Refining a minibinder against an Hpt domain-containing protein

The starting design was a 64-residue minibinder directed at an Hpt domain-containing protein from the Bacteroidota/Chlorobiota group.

Target sequence: MNKNPKILKLIDEERIVSNFNVDGNVDKEFVGEILNVYVTDIPIMIKELETAFENKDAAILKFYAHKLSGNLLNLGCESLVELCRSIETSIKKNDFNPEVSLLIFELKKSITRLVNELFELKEKYPVSRNNQ

Starting binder sequence: MARRFDFPSDEARYDFAQAILKIFWQYLPSGEPPPDSIEDLSEEQLERLKDYLRKRNIDFDFLR

Computed backbone of the complex, before any changes:
């Protein structure tokens, strides 16, 4: 049942593309520019989230979990959004228990896959300027 | 007819607006870093952002 590779995809490409589709005409360059923002920002945010957890800084941890979930919502990554929200909920009372550590570990693994998916998706939406 | 975005939450809308600001800023001949948020744009900068979005056929209600 869960052997279908499409079930393992994190990014909902249709979610992203539909926002830039006017009667079948997709602004592919703009899609690429959005993807460039996310591929740059997401690795930074996960690193900041991890650092905040190590420092037991609940406010900063919740901030980056929340900020990352906004990115993930726009990418249609429903499972990762739920993971970020679980982290936020668990930290609400400064409770840095082992369950939160597991949630962060799973998030980091999934973010690695997400970044790989973002690089693959960018190949379909090249940007003339290549804003690195 | 401009494309209106359908956001699942205010969270997603705000995040999208911030991403748009980063993209738009690279088209300015400024050399200065972008402000932290849309609210920090001058009236002139905001109108230029709206003009940019109009040219891309994008409704800018999400900037509210």
């Amino acid at each position: 049942m869960n052997k279908n590779p499409k079930i393992l995809k994190l990014i909902d490409e249709e979610r992203i593309v539909s926002n830039f589709n006017v009667d079948g005409n997709v602004d592919k360059e703009f899609v690429g520019e959005i993807l460039n923002v996310y591929v740059t920002d997401i690795p930074i945010m996960i690193k900041e989230l991890e650092t905040a957890f190590e420092n037991k800084d609940a406010a900063i941890l919740k901030f980056y979990a929340h900020k990352l979930s906004g990115n993930l919502l726009n990418l249609g990554c429903e499972s990762l959004v739920e993971l970020c929200r679980s982290i936020e909920t668990s930290i609400k009372k400064n409770d840095f228990n082992p369950e939160v550590s597991l949630l962060i570990f799973e998030l980091k693994k999934s973010i690695t896959r997400l970044v790989n998916e973002l690089f693959e998706l960018k190949e379909k939406y090249p940007v003339s300027r290549n804003n690195q | 007819m401009a494309r209106r975005f359908d956001f699942p939450s205010d969270e997603a809308r705000y995040d999208f607006a911030q991403a748009i600001l980063k993209i738009f800023w690279q088209y300015l001949p400024s050399g200065e870093p972008p402000p932290d948020s849309i609210e920090d744009l001058s009236e002139e900068q905001l109108e230029r952002l709206k003009d940019y979005l109009r040219k891309r056929n994008i409704d800018f209600d999400f900037l509210r």

The binder's first helix made most of the contacts. Near its beginning, E11 and D15 met a largely polar target patch around H66, S69, N71, N74 and R85. Farther along, F16, I20 and I23 covered a hydrophobic surface formed by target F20, F30, I34 and V37, while K22 paired with target D41. The binder's N-terminal loop lay beside target S18 to V22, and its second helix rested on target F30.

All structures and outcomes here were computed rather than measured, with each substitution's effect inferred from a predicted complex. Each candidate was made from, and compared with, the best design so far, called the reference.

1. The first candidate was E11L/F16T/I23N, all in the first helix. E11 had hydrogen-bonded to target H66 and S69 and formed a salt bridge with R85, F16 had touched target F20, and I23 had nestled among target F30, E33, I34 and V37. Introducing these substitutions decreased predicted affinity. No reliable bound arrangement emerged, possibly because a polar contact had become greasy and two greasy ones polar.

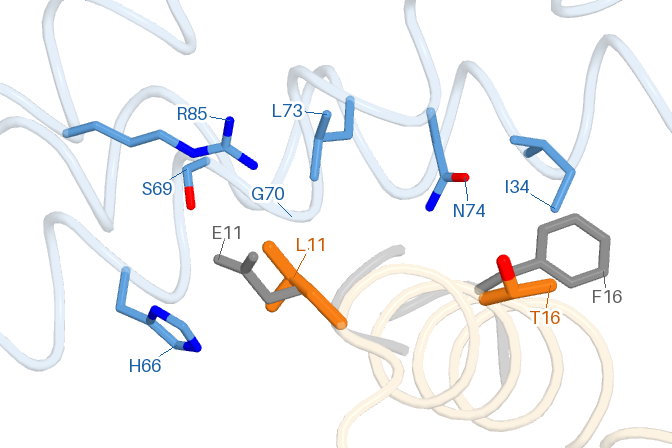
E11L and F16T overlaid on the reference pose near target I34, H66, S69 and R85, with old side chains gray, new ones orange and target residues blue. Dashes in these pictures mark polar contacts in a single prediction; only those that persist from model to model count as bonds in the text.

2. F16Q/R56N/I58V altered three separate parts of the binder. F16 had lain against target F20, while R56 and I58 had touched target F30, with R56 also pairing with target D27 and E33. With these substitutions, the binder was expected to bind less avidly. Its placement was uncertain, though the loss of hydrophobic surface and charge pairing offered a plausible explanation.

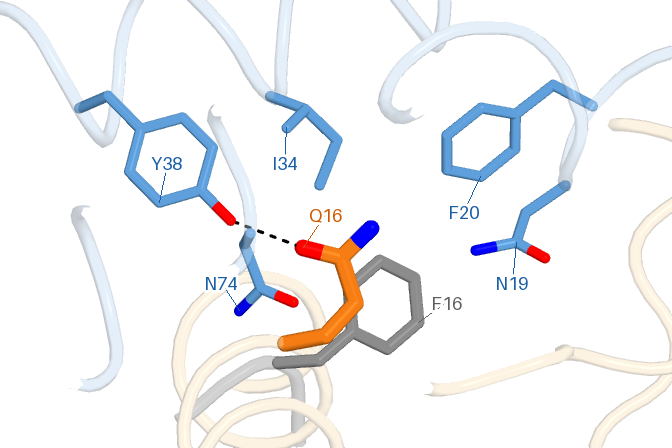
F16Q beside target F20, I34, Y38 and N74.

3. I23F changed only the isoleucine seated among target F30, E33, I34 and V37. The variant was predicted to lose affinity. It could not be positioned with confidence, and the rigid aromatic ring may have been too bulky for this site.

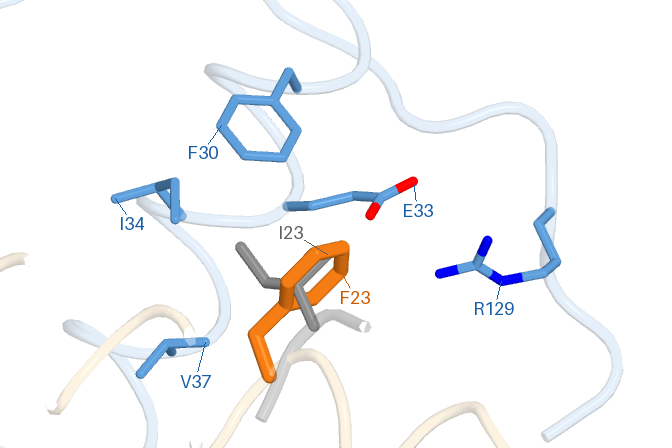
I23F among target F30, E33, I34 and V37.

4. Y52H replaced a second-helix tyrosine that had leaned on target F30. Modelled recognition of the target was essentially intact, and the reference was retained. H52 made no consistent contact, but binder F24 now reached target F30 and binder I58 reached target F20, perhaps offsetting losses here and elsewhere.

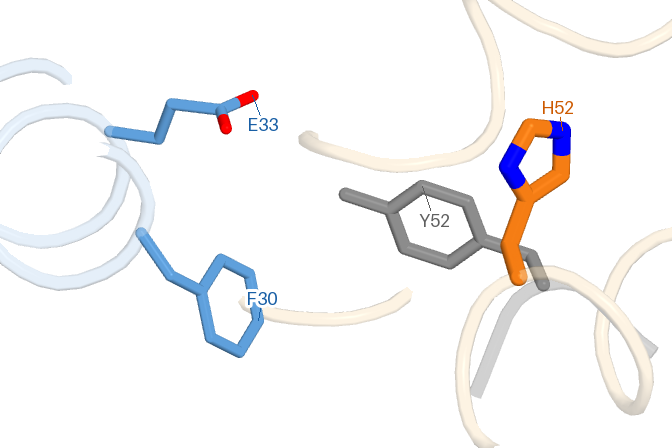
Y52H near target F30 and E33.

5. R3Y/F7S/R56E combined two N-terminal loop substitutions with a charge reversal. R3 had hydrogen-bonded to the backbone of target S18, F7 had grazed target N74, and R56 had paired with target D27 and E33. The variant was a weaker predicted binder than the reference. With no dependable model of the complex, the loss could not be traced to any one contact.

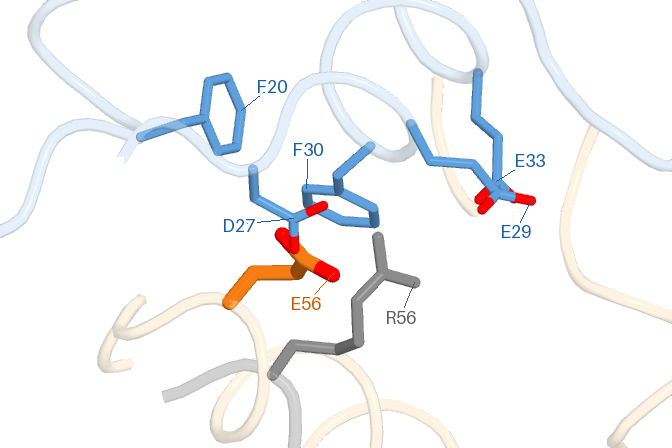
R56E overlaid on the reference pose near target D27, E29, F30 and E33.

6. F5L exchanged a loop phenylalanine that had rested against target N19 and F20. When binding was computed, the variant bound more strongly, and it became the reference. L5 kept the contact with target F20 but not N19. The smaller hydrophobic side chain may have fitted this target loop more comfortably, although no added contact explained the gain.

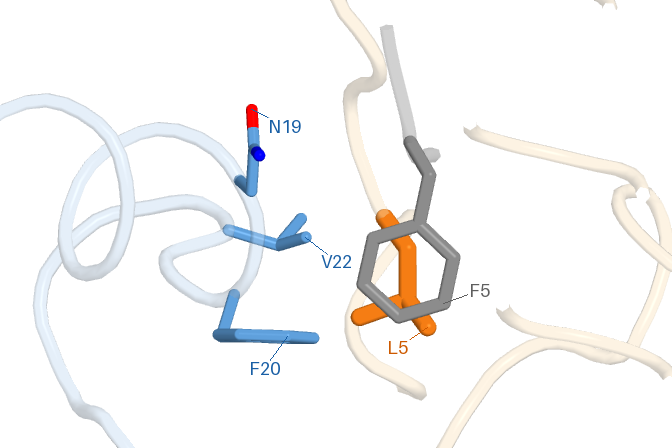
F5L beside target N19, F20 and V22.

7. E11D/K22L changed two charged residues in the first helix. E11 had touched target H66 and L73 and paired with R85, and K22 had crossed target V37 to pair with D41. Introducing the two substitutions lowered predicted affinity. D11 reached only target H66, and L22 only target V37. Shortening one side chain and neutralizing the other had removed both salt bridges, a likely source of the loss.

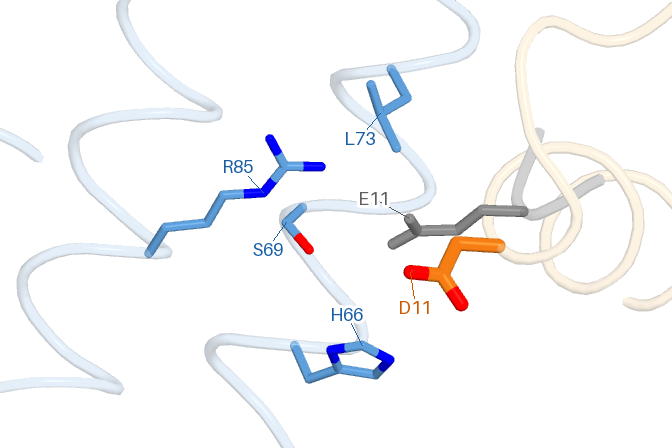
E11D near target H66, S69, L73 and R85.

8. A12T/D15H enlarged two residues facing the polar patch. The backbone of A12 had hydrogen-bonded to target N74, and D15 had bonded to target Y38, N71 and N74. With this pair, the binder was expected to hold the target less avidly. T12 added a contact with target L73, but H15 lost the aspartate's hydrogen bonds and only touched target G70. Histidine may have been too large for so close an approach.

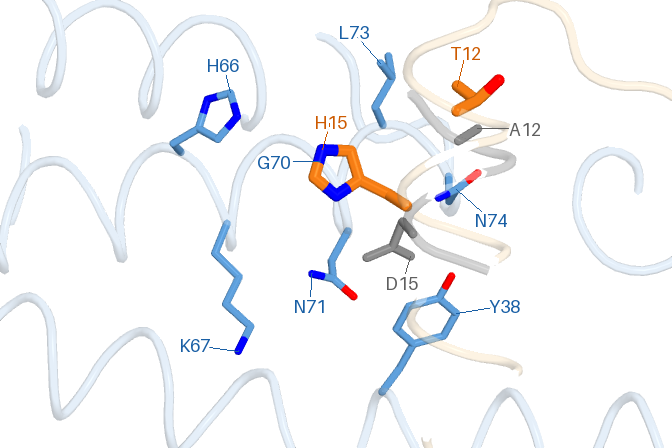
D15H and A12T near target Y38, G70, N71, L73 and N74.

9. R56E, now alone, reversed the charge of the arginine that had touched target F30 and paired with D27 and E33. The variant was predicted to lose affinity. E56 still touched target F30, but its carboxylate sat close to that of target D27, suggesting that repulsion had replaced attraction.

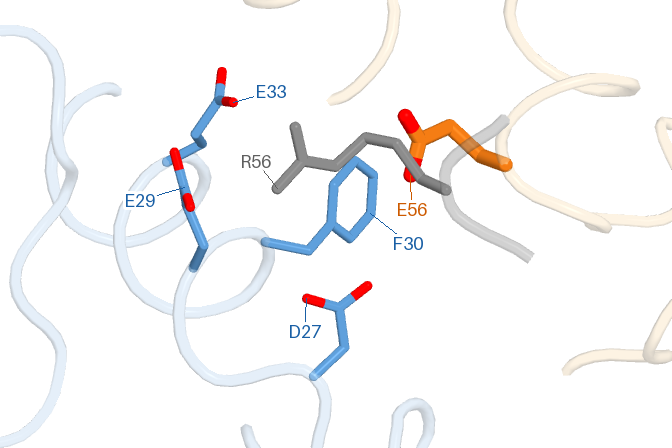
R56E beside target D27, E29, F30 and E33.

10. A19V/I23L/R56K made three conservative substitutions. A19 had scarcely reached target V37 and Y38, I23 had touched target E33, I34 and V37, and R56 had paired with target D27 and E33. Predicted recognition was far better, and this candidate became the reference. V19 sat against target V37 and Y38, L23 added target F30, and K56 kept target F30 without the salt bridges. Fuller hydrophobic packing probably outweighed the lost polar contacts, though no single substitution could be credited.

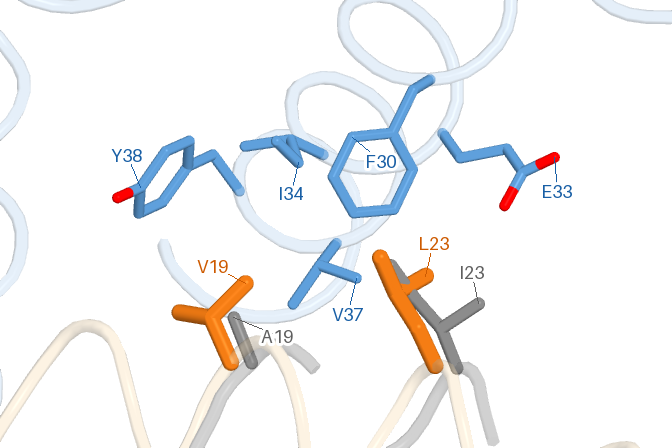
I23L and A19V against target F30, E33, I34, V37 and Y38.

11. E11K/I20L reversed one charge and reshaped one hydrophobic residue. E11 had engaged target S69, L73 and R85, and I20 had touched target F30. The variant was modelled as a weaker binder than the reference. L20 preserved its contact, whereas K11 shifted to target H66 and G70, and binder D15 lost its hydrogen bonds to target N71 and N74. A positive charge near target R85 may have unsettled the whole patch.

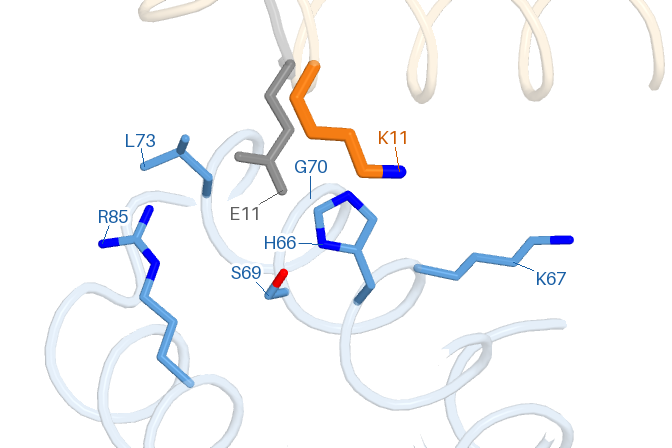
E11K near target H66, S69, G70, L73 and R85.

12. F16Y added a hydroxyl to the ring lying against target F20 and I34. In the prediction, this variant bound far less strongly than the reference. Y16 kept target F20 but exchanged I34 for N74, and binder R3, L5 and P8 all lost contacts. The hydroxyl was probably hard to accommodate in this hydrophobic site and disturbed the neighboring binder loop.

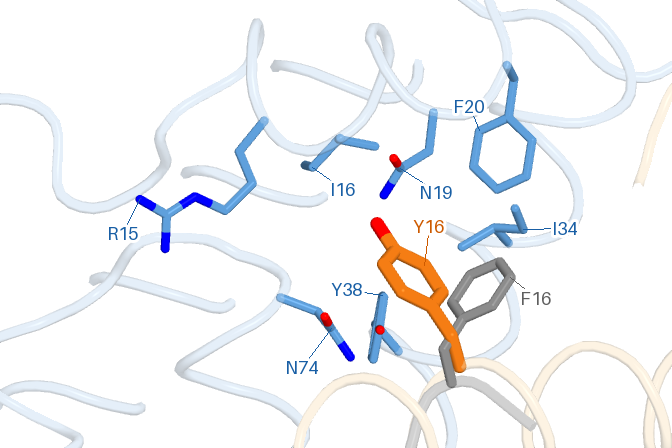
F16Y among target N19, F20, I34, Y38 and N74.

13. V19I/I20D/K22M altered the middle of the first helix, where V19 had met target V37 and Y38, I20 target F30, and K22 target D41. Introducing these substitutions sharply decreased predicted affinity and left no trustworthy bound arrangement. An acid facing an aromatic ring, a missing salt bridge and crowding at binder position 19 were all possible causes.

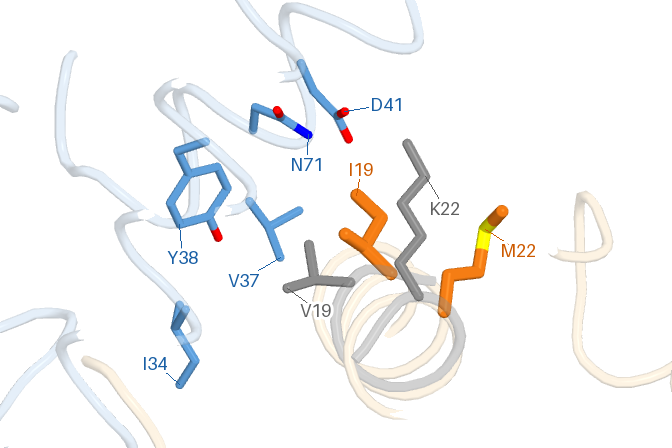
V19I and K22M overlaid on the reference pose near target I34, V37, Y38 and D41.

14. E11Q/D15S neutralized two acids at the polar patch. E11 had engaged target S69, L73 and R85, and D15 had hydrogen-bonded to target N71 and N74. With this pair, the binder was expected to bind more avidly, and it became the reference. Q11 hydrogen-bonded to target S69, R85 and the backbone of H66, while S15 bonded to the backbone of target G70 and N71. Together, the neutral side chains may have supplied hydrogen bonds at a lower cost of shedding water.

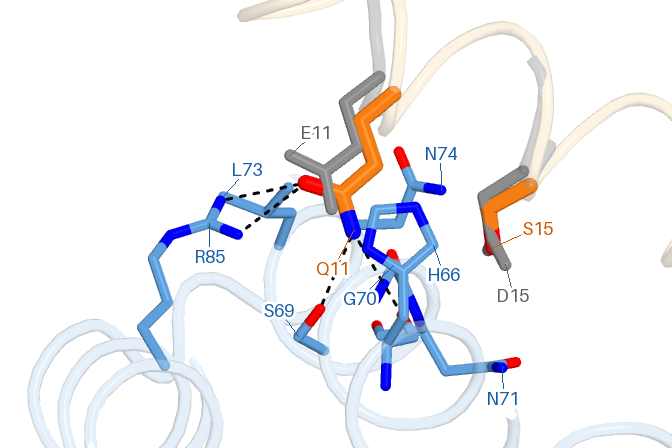
E11Q and D15S against target H66, S69, G70, N71 and R85.

15. D6K/L21K/P29K added three lysines. D6 had bonded to target N19 through its own backbone, while L21 in the first helix and P29 in the following loop had made no lasting target contact. The variant was predicted to lose affinity. K6 kept the backbone bond, K21 stayed clear of the target, and K29 only brushed target N131. These contacts did not explain the loss, which might have arisen within the binder's fold.

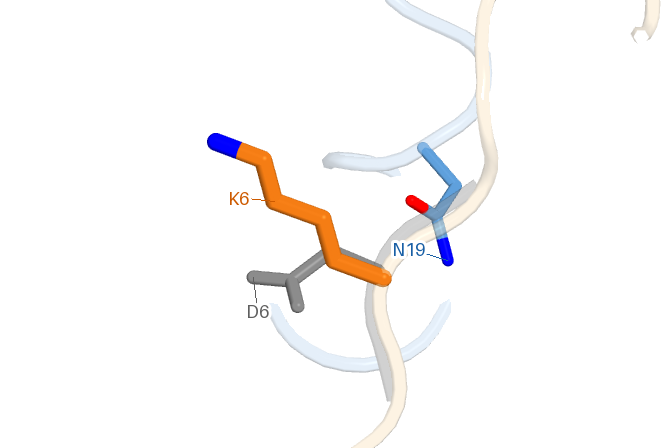
D6K beside target N19.

16. D6K/Q26K combined the same loop substitution, next to target N19, with replacement of a glutamine that had skimmed target E33 and R129. Predicted recognition was about the same, and the reference stood. K6 retained the backbone hydrogen bond, which needs no particular side chain, and K26 found no steady partner. This suggested that the previous loss owed more to L21K or P29K.

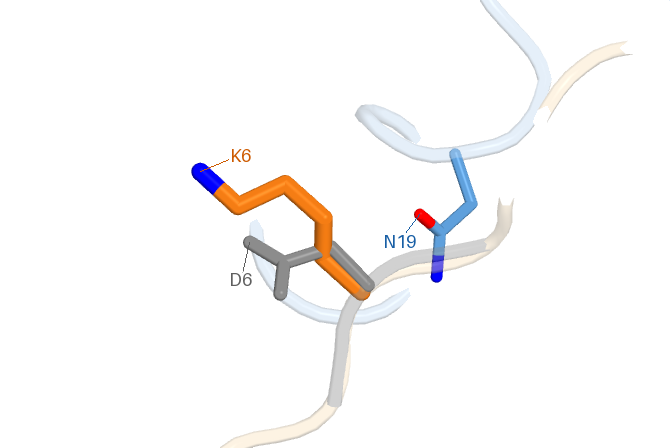
D6K next to target N19.

17. Q26K/P34M changed that same peripheral glutamine and a loop proline with no consistent target contact. The variant was essentially no different in computed binding and was not carried forward. Neither new side chain engaged the target, so these positions probably contributed little.

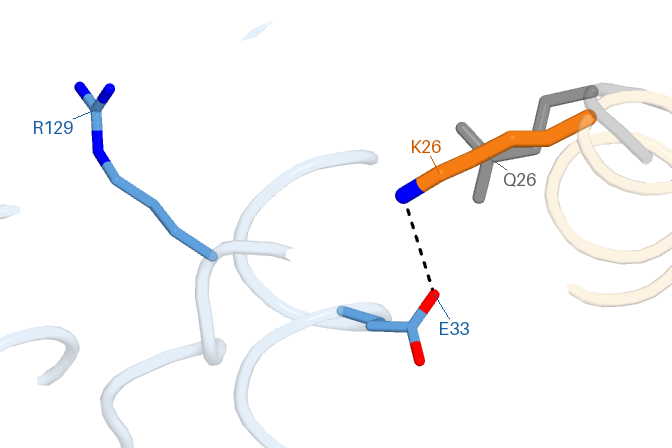
Q26K near target E33 and R129.

18. S9N/L46R replaced a loop serine that had lightly touched target L73 and a second-helix leucine outside the interface. When modelled, the variant bound less strongly than the reference. N9 still only grazed target L73 and R46 found no target partner, while binder L5 slipped off target F20. The cause was unclear, though an indirect effect on the binder's own packing was possible.

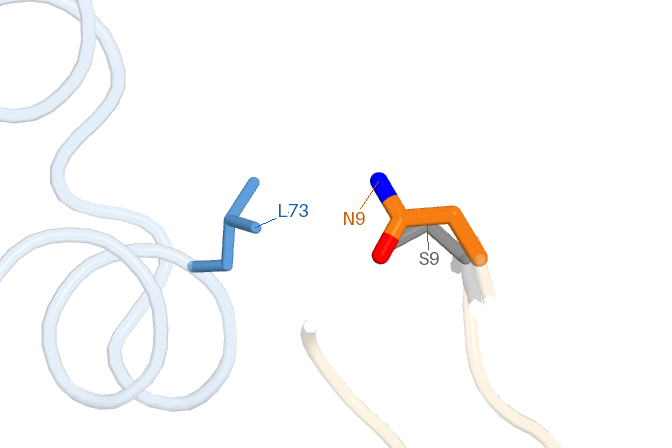
S9N beside target L73.

19. I20V/L23H/Q26E changed the far end of the first helix. I20 had touched target F30, L23 had covered target E33, I34 and V37, and Q26 had skimmed target E33 and R129. Introducing the three substitutions reduced predicted affinity. V20 no longer reached target F30, H23 touched target F30 and E33 but left I34 and V37, and E26 lay near the like charge of target E33. Thinner packing and repulsion may both have contributed.

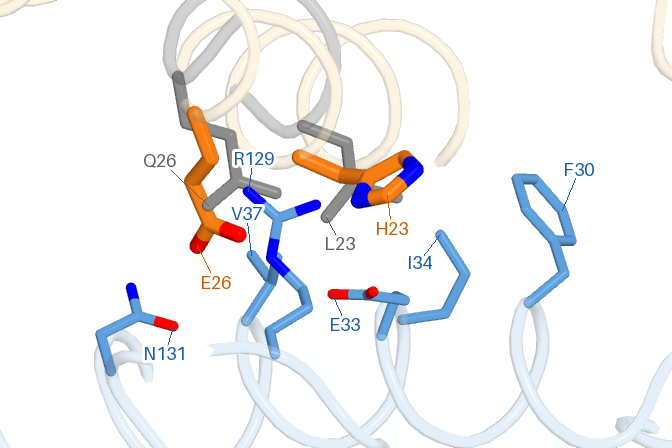
L23H and Q26E near target F30, E33, I34, V37 and R129.

The best design overall was candidate 14, which carried F5L/E11Q/D15S/A19V/I23L/R56K. Its interface was modelled with confidence, and it was predicted to bind far better than the starting design.

Final binder sequence: MARRLDFPSDQARYSFAQVILKLFWQYLPSGEPPPDSIEDLSEEQLERLKDYLRKKNIDFDFLR

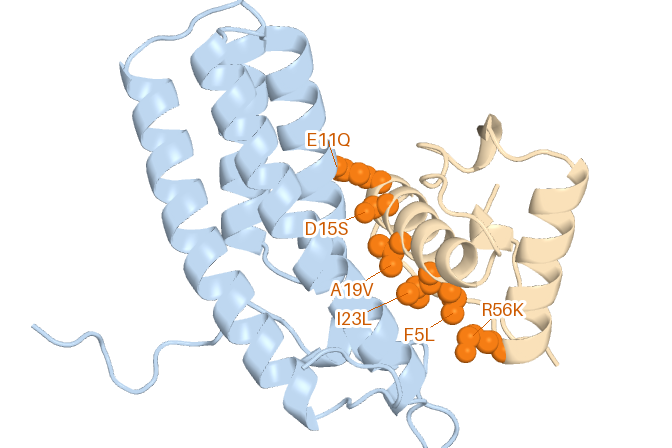
The whole final complex, with the target pale blue, the binder pale orange and side chains that differ from the start as orange spheres.

The predictions favored a first helix closely fitted to the target's hydrophobic surface: phenylalanine at binder position 16 against target F20 and I34, valine at 19 against target V37 and Y38, isoleucine at 20 against target F30, and leucine at 23 against target I34 and V37. At the polar patch, they favored a neutral hydrogen-bonding pair, with glutamine at binder position 11 reaching target S69 and R85, and a small serine at 15 meeting the backbone of target G70 and N71. Around this core, the best design placed L5 on target F20, K22 beside target D41 and K56 on target F30.

The clearest things to avoid, each tested alone, were tyrosine at binder position 16, phenylalanine at 23 and glutamate at 56. Combined substitutions argued more tentatively against polar residues at 16, 20 or 23, a shortened or positive side chain at 11, a bulky one at 15, and removal of the lysine at 22. Candidates that put a charge in place of binder L21 or L46 also had lower predicted affinity, suggesting that residues outside the interface were not all free to change.